The target is a DUF2158 domain-containing protein.

Target sequence: MTQASPKAQSAQIVGKVEYREGDGANLVIRPGAVKVQTGLNDVTLSWEDEGTRGSTAIPLNDFKRFVAEGKIKLAA

Starting antibody Fv, numbered sequentially along each chain: VH: QVQLVQSGAEVKKPGSSVKVSCKASGGNFRTKELNWVRQAPGQGLEWMGDIFPFDDDTNYAQKFQGRVTITADKSTSTAYMELSSLRSEDTAVYYCARIADGRLSNNGEGGVWGQGTTVTVSS VL: QSVLTQPPSASGTPGQRVTISCSGSSSNIGAGSVNWYQQLPGTAPKLLIYDNNKRPSGVPDRFSGSKSGTSASLAISGLQSEDEADYYCAALDRSIKEIVFGGGIKLTVL

Computed backbone of the complex, before any changes:
């Protein structure tokens, strides 16, 4: 059983979510269902697709921008 | 560049335990699943379990359930695998590895393996 | 005994095309993605193909993967001597909730 995460929320990536992670190439998170968990300075987007669990963290301001742009749709 | 660096080789007696470390650098430790895989001499690859460091959620292969414990220390970006009640057939190279994820466009970094830790169990 | 079945060995000559097979079931290959790993002697495995047919950065396009039903294939075209290695397929088995590997196939380049 995982530690409880009182703010986890379902969301859907519907647009192009592209960002730079560290020194590497830009990453694109492909459309699909995600769980959203807000931390102090970042937001973790996580998924379990096709036999793997994955996640990435993005700056809080970038997350808000993607939501405002309609690229990420929060569930009710 | 993402790197996984493991602790050094160990020689253990039957009935004891071993704890192997795996330190991640050059990437985001909390947000990537980390797997443990072993390979006995001359044998194939055998999945032992995994951890998702963000929430410490773990999965263990049924063969190792009850003997293996996988943990993560987010403050040091280090995962650990502890195998107890060692037997001679546990002699193997133990790897930590990140699994590639089809949701991320440049997921070659998610396929990184540690260098391996040789554990020898001898009486 | 591996859950995924691979022949124990294969061979080819430089410049040829070799196809390496992996046979599973509806609970693993039939239900999801297949990864392929290359293991050169004395080294850690290296990701070669993920999500059935995707290549990570740095893997040449002469390596290709495919999946049909409960079977997967790795094709290596333009075979080179450095391709001599062990090759493993891997998939999640949804019935036991474990990652399962093939037994590995030793490719010899003659």
């Amino acid at each position: 059983m995982t530690q409880a995460s009182p703010k986890a929320q379902s969301a859907q990536i519907v647009g192009k979510v592209e960002y730079r992670e560290g020194d590497g190439a830009n990453l694109v998170i492909r459309p699909g269902a995600v769980k959203v968990q807000t931390g102090l300075n970042d937001v973790t987007l996580s998924w379990e697709d096709e036999g793997t669990r994955g996640s990435t963290a993005i700056p809080l301001n970038d997350f808000k921008r993607f939501v405002a742009e309609g690229k990420i749709k929060l569930a009710a | 560049q993402v790197q996984l660096v493991q602790s050094g080789a160990e020689v253990k007696k039957p009935g004891s335990s071993v704890k192997v470390s795996c330190k991640a650098s050059g990437g985001n430790f909390r947000t990537k699943e980390l797997n443990w895989v072993r390979q006995a001499p001359g044998q194939g690859l055998e999945w032992m379990g995994d951890i998702f460091p963000f929430d410490d959620d773990t999965n263990y292969a049924q063969k190792f359930q009850g003997r293996v414990t996988i943990t993560a220390d987010k403050s040091t970006s280090t995962a650990y695998m502890e195998l107890s009640s060692l037997r001679s057939e546990d002699t193997a190279v133990y790897y930590c590895a990140r699994i590639a994820d089809g949701r991320l466009s440049n997921n070659g970094e998610g396929g990184v393996w540690g260098q391996g830790t040789t554990v020898t169990v001898s009486s | 005994q591996s859950v995924l079945t691979q022949p124990p060995s294969a061979s080819g000559t430089p410049g040829q095309r070799v196809t390496i097979s992996c046979s599973g079931s509806s609970s693993n290959i039939g239900a999801g993605s297949v990864n392929w790993y290359q293991q050169l002697p004395g080294t850690a495995p290296k990701l070669l193909i993920y999500d059935n047919n995707k290549r990570p950065s740095g893997v040449p396009d002469r390596f290709s993967g495919s999946k049909s039903g409960t079977s997967a294939s790795l094709a290596i075209s333009g075979l080179q001597s450095e391709d001599e290695a062990d090759y493993y397929c891997a998939a999640l088995d949804r019935s036991i909730k474990e990652i399962v590997f093939g037994g590995g196939i030793k490719l010899t380049v003659l």

All structures and binding outcomes here are computed predictions, with no experiment behind them.

Q: True or false: mutating heavy Asp50 to Gly and heavy Arg103 to Leu changes the starting design's binding very little.

A: False; predicted binding deteriorates. The mutations remove charged side chains from CDR-H2 and CDR-H3, but neither design can be placed reliably on the target, so contacts cannot explain the decline.

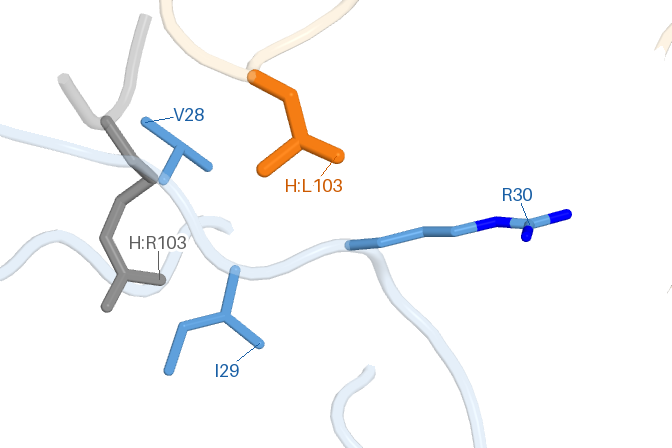
Heavy Arg103 to Leu near target Val28, Ile29 and Arg30, with the old binder laid onto the new pose (old side chain gray, new orange, target blue). In every panel, a dashed line is a polar contact in that particular model; a bond that most other predictions lack is treated as absent in the text.

Q: A colleague asks whether heavy Asp50 to Leu with light Ser33 to Gly binds better or worse than the running best. What is your opinion?

A: Worse, by prediction. CDR-H2 trades an acid for a hydrophobic group and CDR-L1 loses a hydroxyl. Without a dependable pose, the cause stays open.

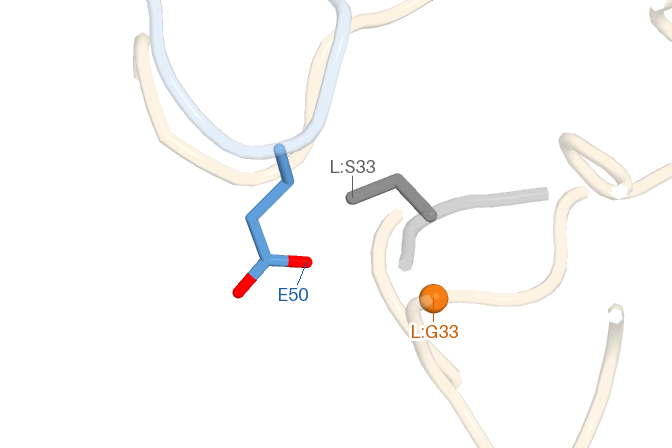
Light Ser33 to Gly beside target Glu50.

Q: Would leaving heavy Ala100 to Thr off the panel mean missing a better binder?

A: No, predicted binding declines. Threonine adds a branched, polar side chain to CDR-H3, but both poses are too uncertain to show what it affects.

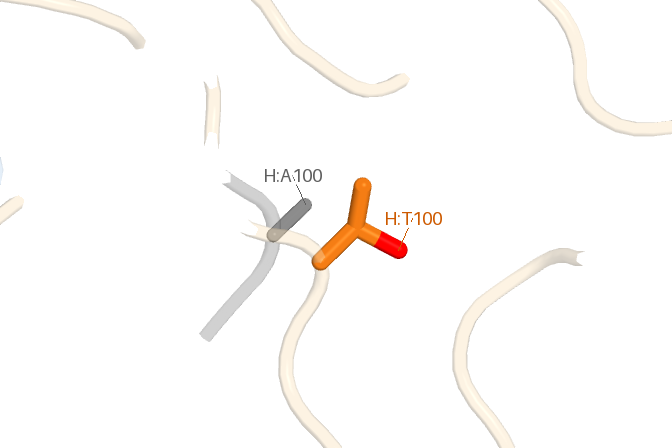
Heavy Ala100 to Thr, with no target residue close enough to draw.

Q: What happens to binding with heavy Thr31 to Ser and heavy Leu104 to Asp?

A: It is expected to go down. CDR-H1 loses a methyl group and a hydrophobic CDR-H3 residue becomes acidic. There are still no trustworthy contacts to compare, and the starting design remains the running best.

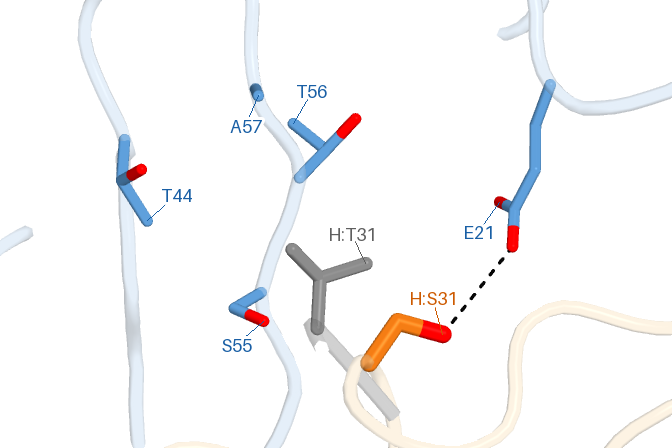
Heavy Thr31 to Ser among target Glu21, Thr44, Ser55, Thr56 and Ala57.

Q: Would swapping the running best for a variant with heavy Glu33 to Asp and light Leu92 to Trp improve our hit?

A: Yes, it is a predicted improvement, and both mutations carry forward. A previously uncertain pose becomes well defined. Heavy Asp33 in CDR-H1 rests against target Thr52 and Arg53, forms a salt bridge with Arg53 and hydrogen-bonds to its backbone. Light Trp92 in CDR-L3 lies against the target loop at Glu50 and Gly51. The shorter acid may fit the target strand better, and the broad ring may cover more of the loop, but their contributions cannot be separated.

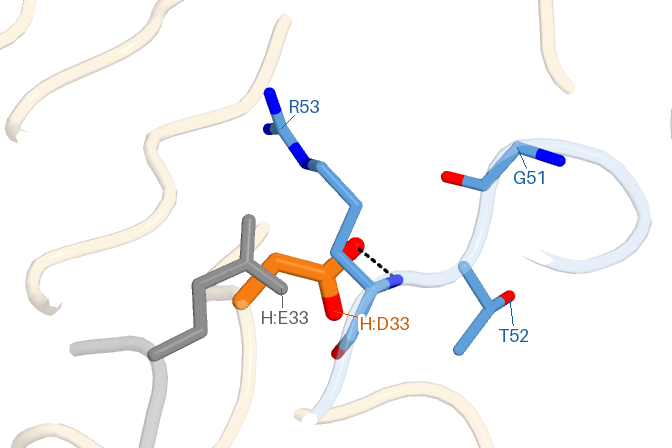
Heavy Glu33 to Asp beside target Gly51, Thr52 and Arg53.

Q: With heavy Ser105 to Phe, would the binder hold the target more firmly?

A: No, far less firmly in the model. In the running best, this CDR-H3 serine hydrogen-bonds to the backbone of target Val28 through both its own backbone and its hydroxyl. Phenylalanine lacks the hydroxyl and may crowd the strand, and the variant has no reliable pose.

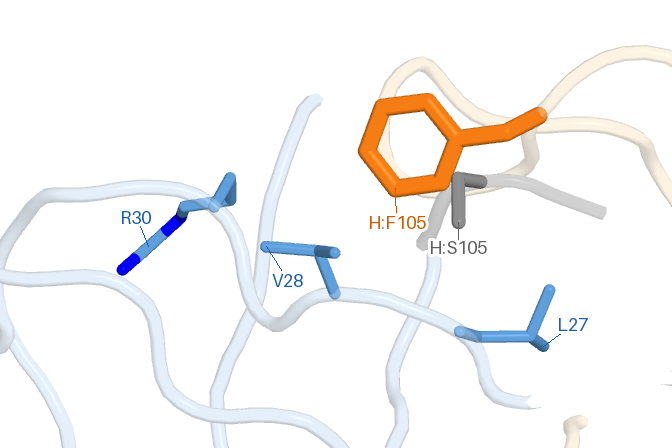
Heavy Ser105 to Phe near target Leu27, Val28 and Arg30.

Q: True or false: heavy Asp33 to Glu with heavy Asn106 to Asp makes little difference to binding.

A: False; computed binding weakens. Heavy Asp33 had engaged target Thr52 and Arg53, while heavy Asn106 in CDR-H3 lay against target Leu27, and the pose now becomes uncertain. The longer acid may fit poorly, or a charge beside leucine may be unwelcome.

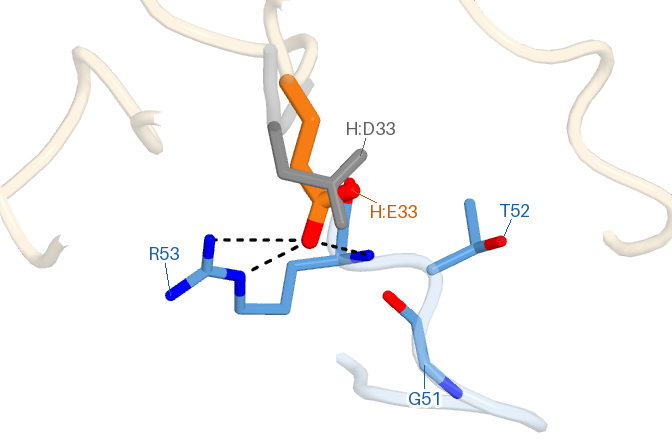
Heavy Asp33 to Glu beside target Gly51, Thr52 and Arg53.

Q: My colleague wonders how heavy Ser105 to Val compares with the running best. What do you think?

A: It is predicted to bind far more poorly. Valine cannot make serine's side-chain hydrogen bond to the backbone of target Val28, and no clear pose remains. Since a modest hydrophobic group and a large one both fare badly, the position probably needs something small and polar.

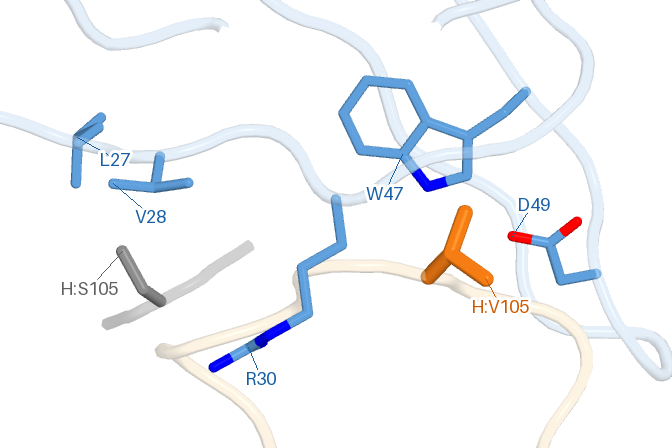
Heavy Ser105 to Val, laid onto the earlier pose, near target Leu27, Val28, Arg30, Trp47 and Asp49.

Q: If I drop heavy Thr58 to Tyr from the panel, do I miss a better binder?

A: Yes, it is predicted to bind better and becomes the running best. This CDR-H2 position only grazes target Arg53 with either side chain, so the contacts do not explain the gain.

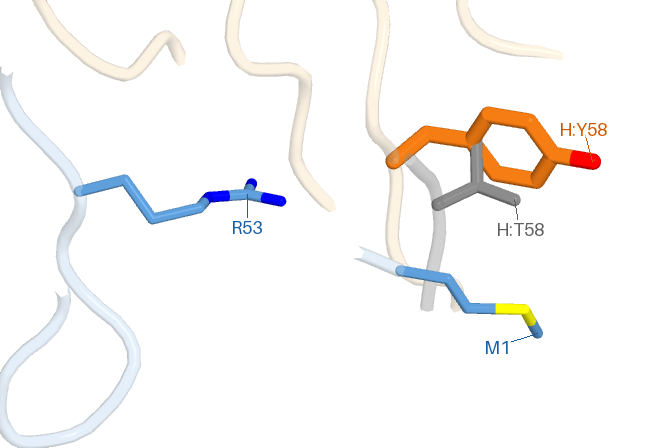
Heavy Thr58 to Tyr with target Met1 and Arg53.

Q: What does heavy Phe52 to Arg do to binding?

A: Predicted binding falls sharply. The CDR-H2 ring had rested on target Arg53 and Gly54, whereas arginine lies against Ser55 in a shifted pose. Heavy Thr31 loses its backbone pairing with target Ser55, and heavy Asp33 loses its contact with Thr52 and its hydrogen bond to the Arg53 backbone. New contacts, including a salt bridge from heavy Arg30 to target Asp42, do not compensate. Repulsion from target Arg53 plausibly drives the shift.

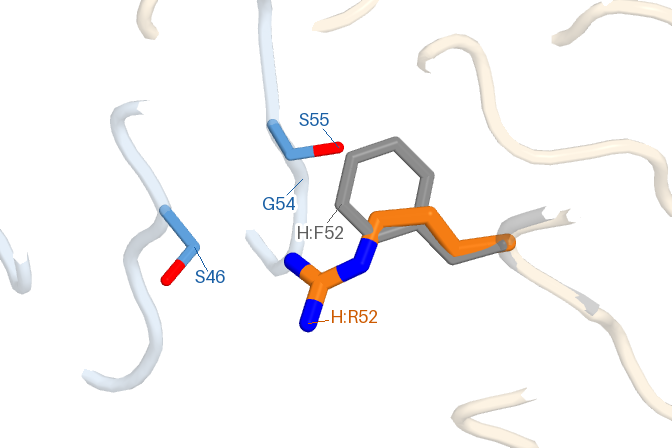
Heavy Phe52 to Arg near target Ser46, Gly54 and Ser55, with the old binder laid onto the new pose.

Q: Would switching to heavy Lys32 to Arg plus heavy Gly102 to Arg improve our hit?

A: Yes, modelled binding improves, and both mutations join the running best. In CDR-H1, heavy Lys32 only brushed target Arg53, while Arg32 forms a salt bridge with target Glu21 and a hydrogen bond to the Ser55 backbone. In CDR-H3, heavy Arg102 keeps glycine's backbone hydrogen bond to target Arg30 and adds packing and salt bridges with Asp49 and Glu50. Heavy Asp57 gains a backbone hydrogen bond to target Arg53, though heavy Arg103 gives up its salt bridge with Asp49. Both new arginines appear to suit their acidic neighbours, and either could supply the gain.

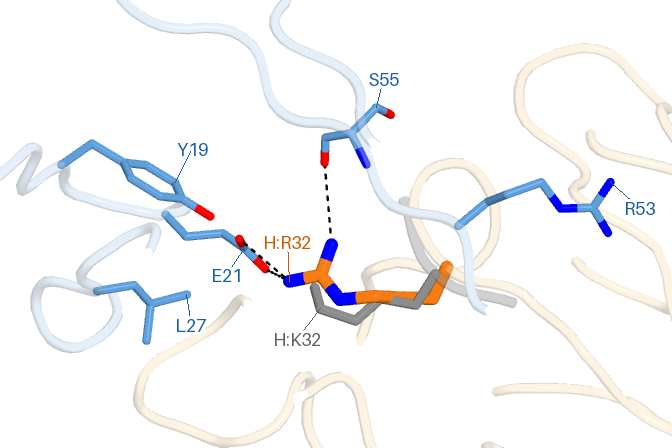
Heavy Lys32 to Arg among target Tyr19, Glu21, Leu27, Arg53 and Ser55.

Q: Would heavy Asp33 to Trp together with heavy Ile51 to Asp give a firmer hold?

A: No, the predicted hold is much weaker. Tryptophan removes the acid that paired with target Arg53, and the binder can no longer be placed reliably. Heavy Ile51 in CDR-H2 scarcely reached Arg53, but a charge there might disturb the antibody's own packing.

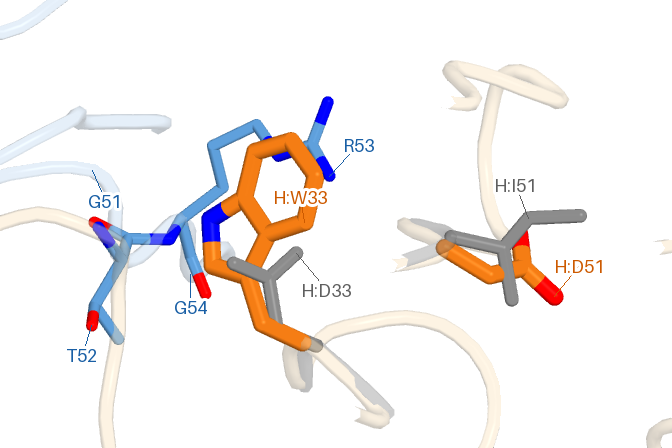
Heavy Asp33 to Trp and heavy Ile51 to Asp, laid onto the earlier pose, near target Gly51 through Gly54.

Q: True or false: heavy Asp33 to Trp alone changes binding very little.

A: False; predicted binding deteriorates greatly, so this mutation is damaging by itself. The contacts with target Thr52 and Arg53 give way to a hydrogen bond with Ser55. As the pose moves, heavy Phe52 leaves target Arg53 and meets Thr56, and heavy Thr31 loses its backbone pairing with Ser55. A short acid seems to help keep the binder aligned on this strand.

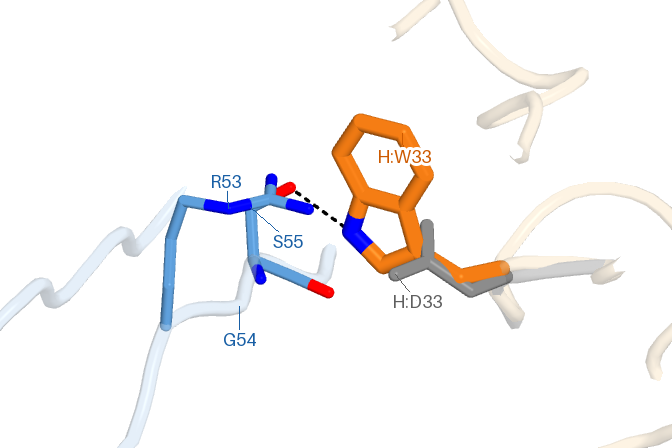
Heavy Asp33 to Trp near target Arg53, Gly54 and Ser55, with the old binder laid onto the new pose.

Q: A colleague asks about heavy Ala100 to Thr on the current running best. Does it help or hurt?

A: It hurts predicted binding here too. Either residue makes only glancing contact with target Thr52, but changes appear elsewhere. Heavy Ser105 and Asn106 lose their packing against target Val28 and Leu27. Like charges also approach, with heavy Asp101 near target Asp49 and light Lys54 near target Arg30. These costs may outweigh a new hydrogen bond from heavy Arg32 to target Tyr19.

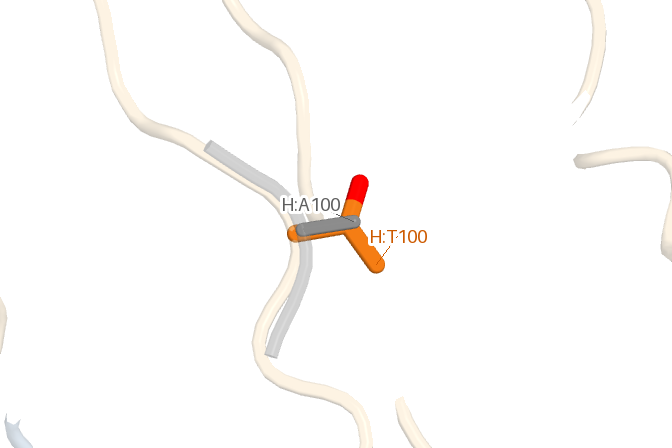
Heavy Ala100 to Thr, with no target residue near enough to show.

Q: Would I miss a better binder by skipping heavy Phe54 to Ile with light Gly32 to Ser?

A: No, predicted binding is about the same, and the running best stays. In CDR-H2, heavy Phe54 sits against target Thr44 and Ser55, whereas isoleucine only skims Ser55. In CDR-L1, light Ser32 settles against target Glu50, which glycine hardly reached. The loss and gain may cancel.

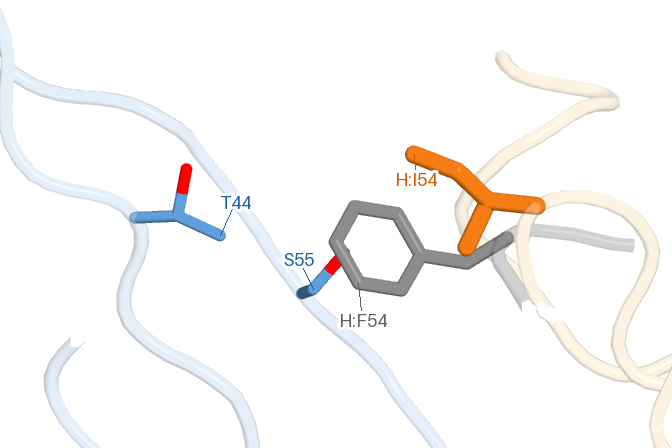
Heavy Phe54 to Ile beside target Thr44 and Ser55.

Q: What happens to binding with heavy Arg103 to His and light Ser33 to Arg?

A: It is expected to drop steeply. Heavy Arg103 hydrogen-bonds to the target backbone at Arg30, Gly32 and Ala33 and lies against Gly32, Trp47 and Asp49. Histidine makes only faint contact with Val28 through Arg30, and heavy Asp57, Arg102 and Leu104 lose contacts too. Light Arg33 replaces serine's side-chain hydrogen bond to target Glu50 with salt bridges to Asp49 and Glu50 and a hydrogen bond to Thr52. Losing the long heavy-chain arginine looks the likelier cause, though neither mutation is tested alone.

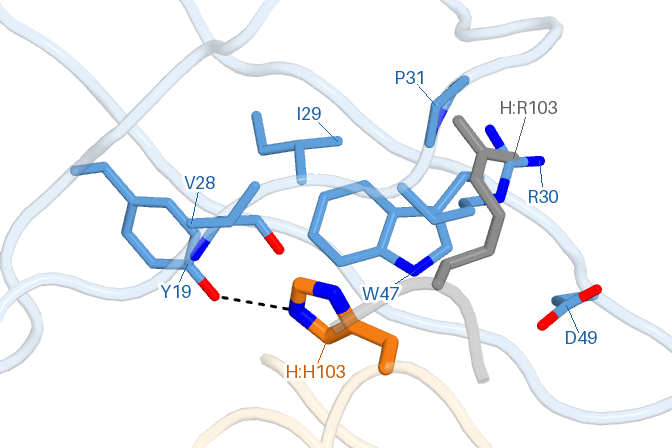
Heavy Arg103 to His among target Tyr19, Val28 through Pro31, Trp47 and Asp49.

The best design overall carries heavy Lys32 to Arg, Glu33 to Asp, Thr58 to Tyr and Gly102 to Arg, plus light Leu92 to Trp. It has a confidently modelled interface and is predicted to bind far better than the start.

Its sequence: VH: QVQLVQSGAEVKKPGSSVKVSCKASGGNFRTRDLNWVRQAPGQGLEWMGDIFPFDDDYNYAQKFQGRVTITADKSTSTAYMELSSLRSEDTAVYYCARIADRRLSNNGEGGVWGQGTTVTVSS VL: QSVLTQPPSASGTPGQRVTISCSGSSSNIGAGSVNWYQQLPGTAPKLLIYDNNKRPSGVPDRFSGSKSGTSASLAISGLQSEDEADYYCAAWDRSIKEIVFGGGIKLTVL

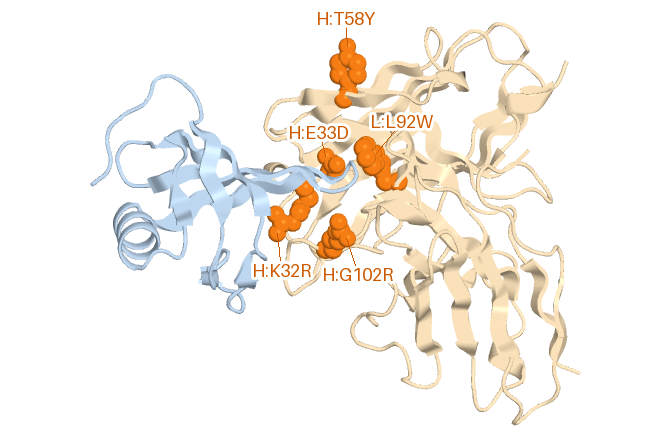
The final complex, with the target pale blue, the binder pale orange and side chains that differ from the start as orange spheres.

The predictions favor a binder that surrounds target Arg53 with acids at heavy 33, 50 and 57 and an aromatic ring at heavy 52. Along target Leu27 to Arg30, they favor a CDR-H3 that bonds to the backbone, using a long arginine at heavy 103 and a small serine at heavy 105. Arginines at heavy 32 and 102 complement target Glu21, Asp49 and Glu50, and light Trp92 covers Glu50 and Gly51, although the evidence for these comes from paired mutations. Tyrosine is preferred to threonine at heavy 58 for reasons that remain unclear.

The predictions argue against tryptophan at heavy 33, arginine at heavy 52, threonine at heavy 100, hydrophobic side chains at heavy 105 and, probably, replacing heavy Arg103.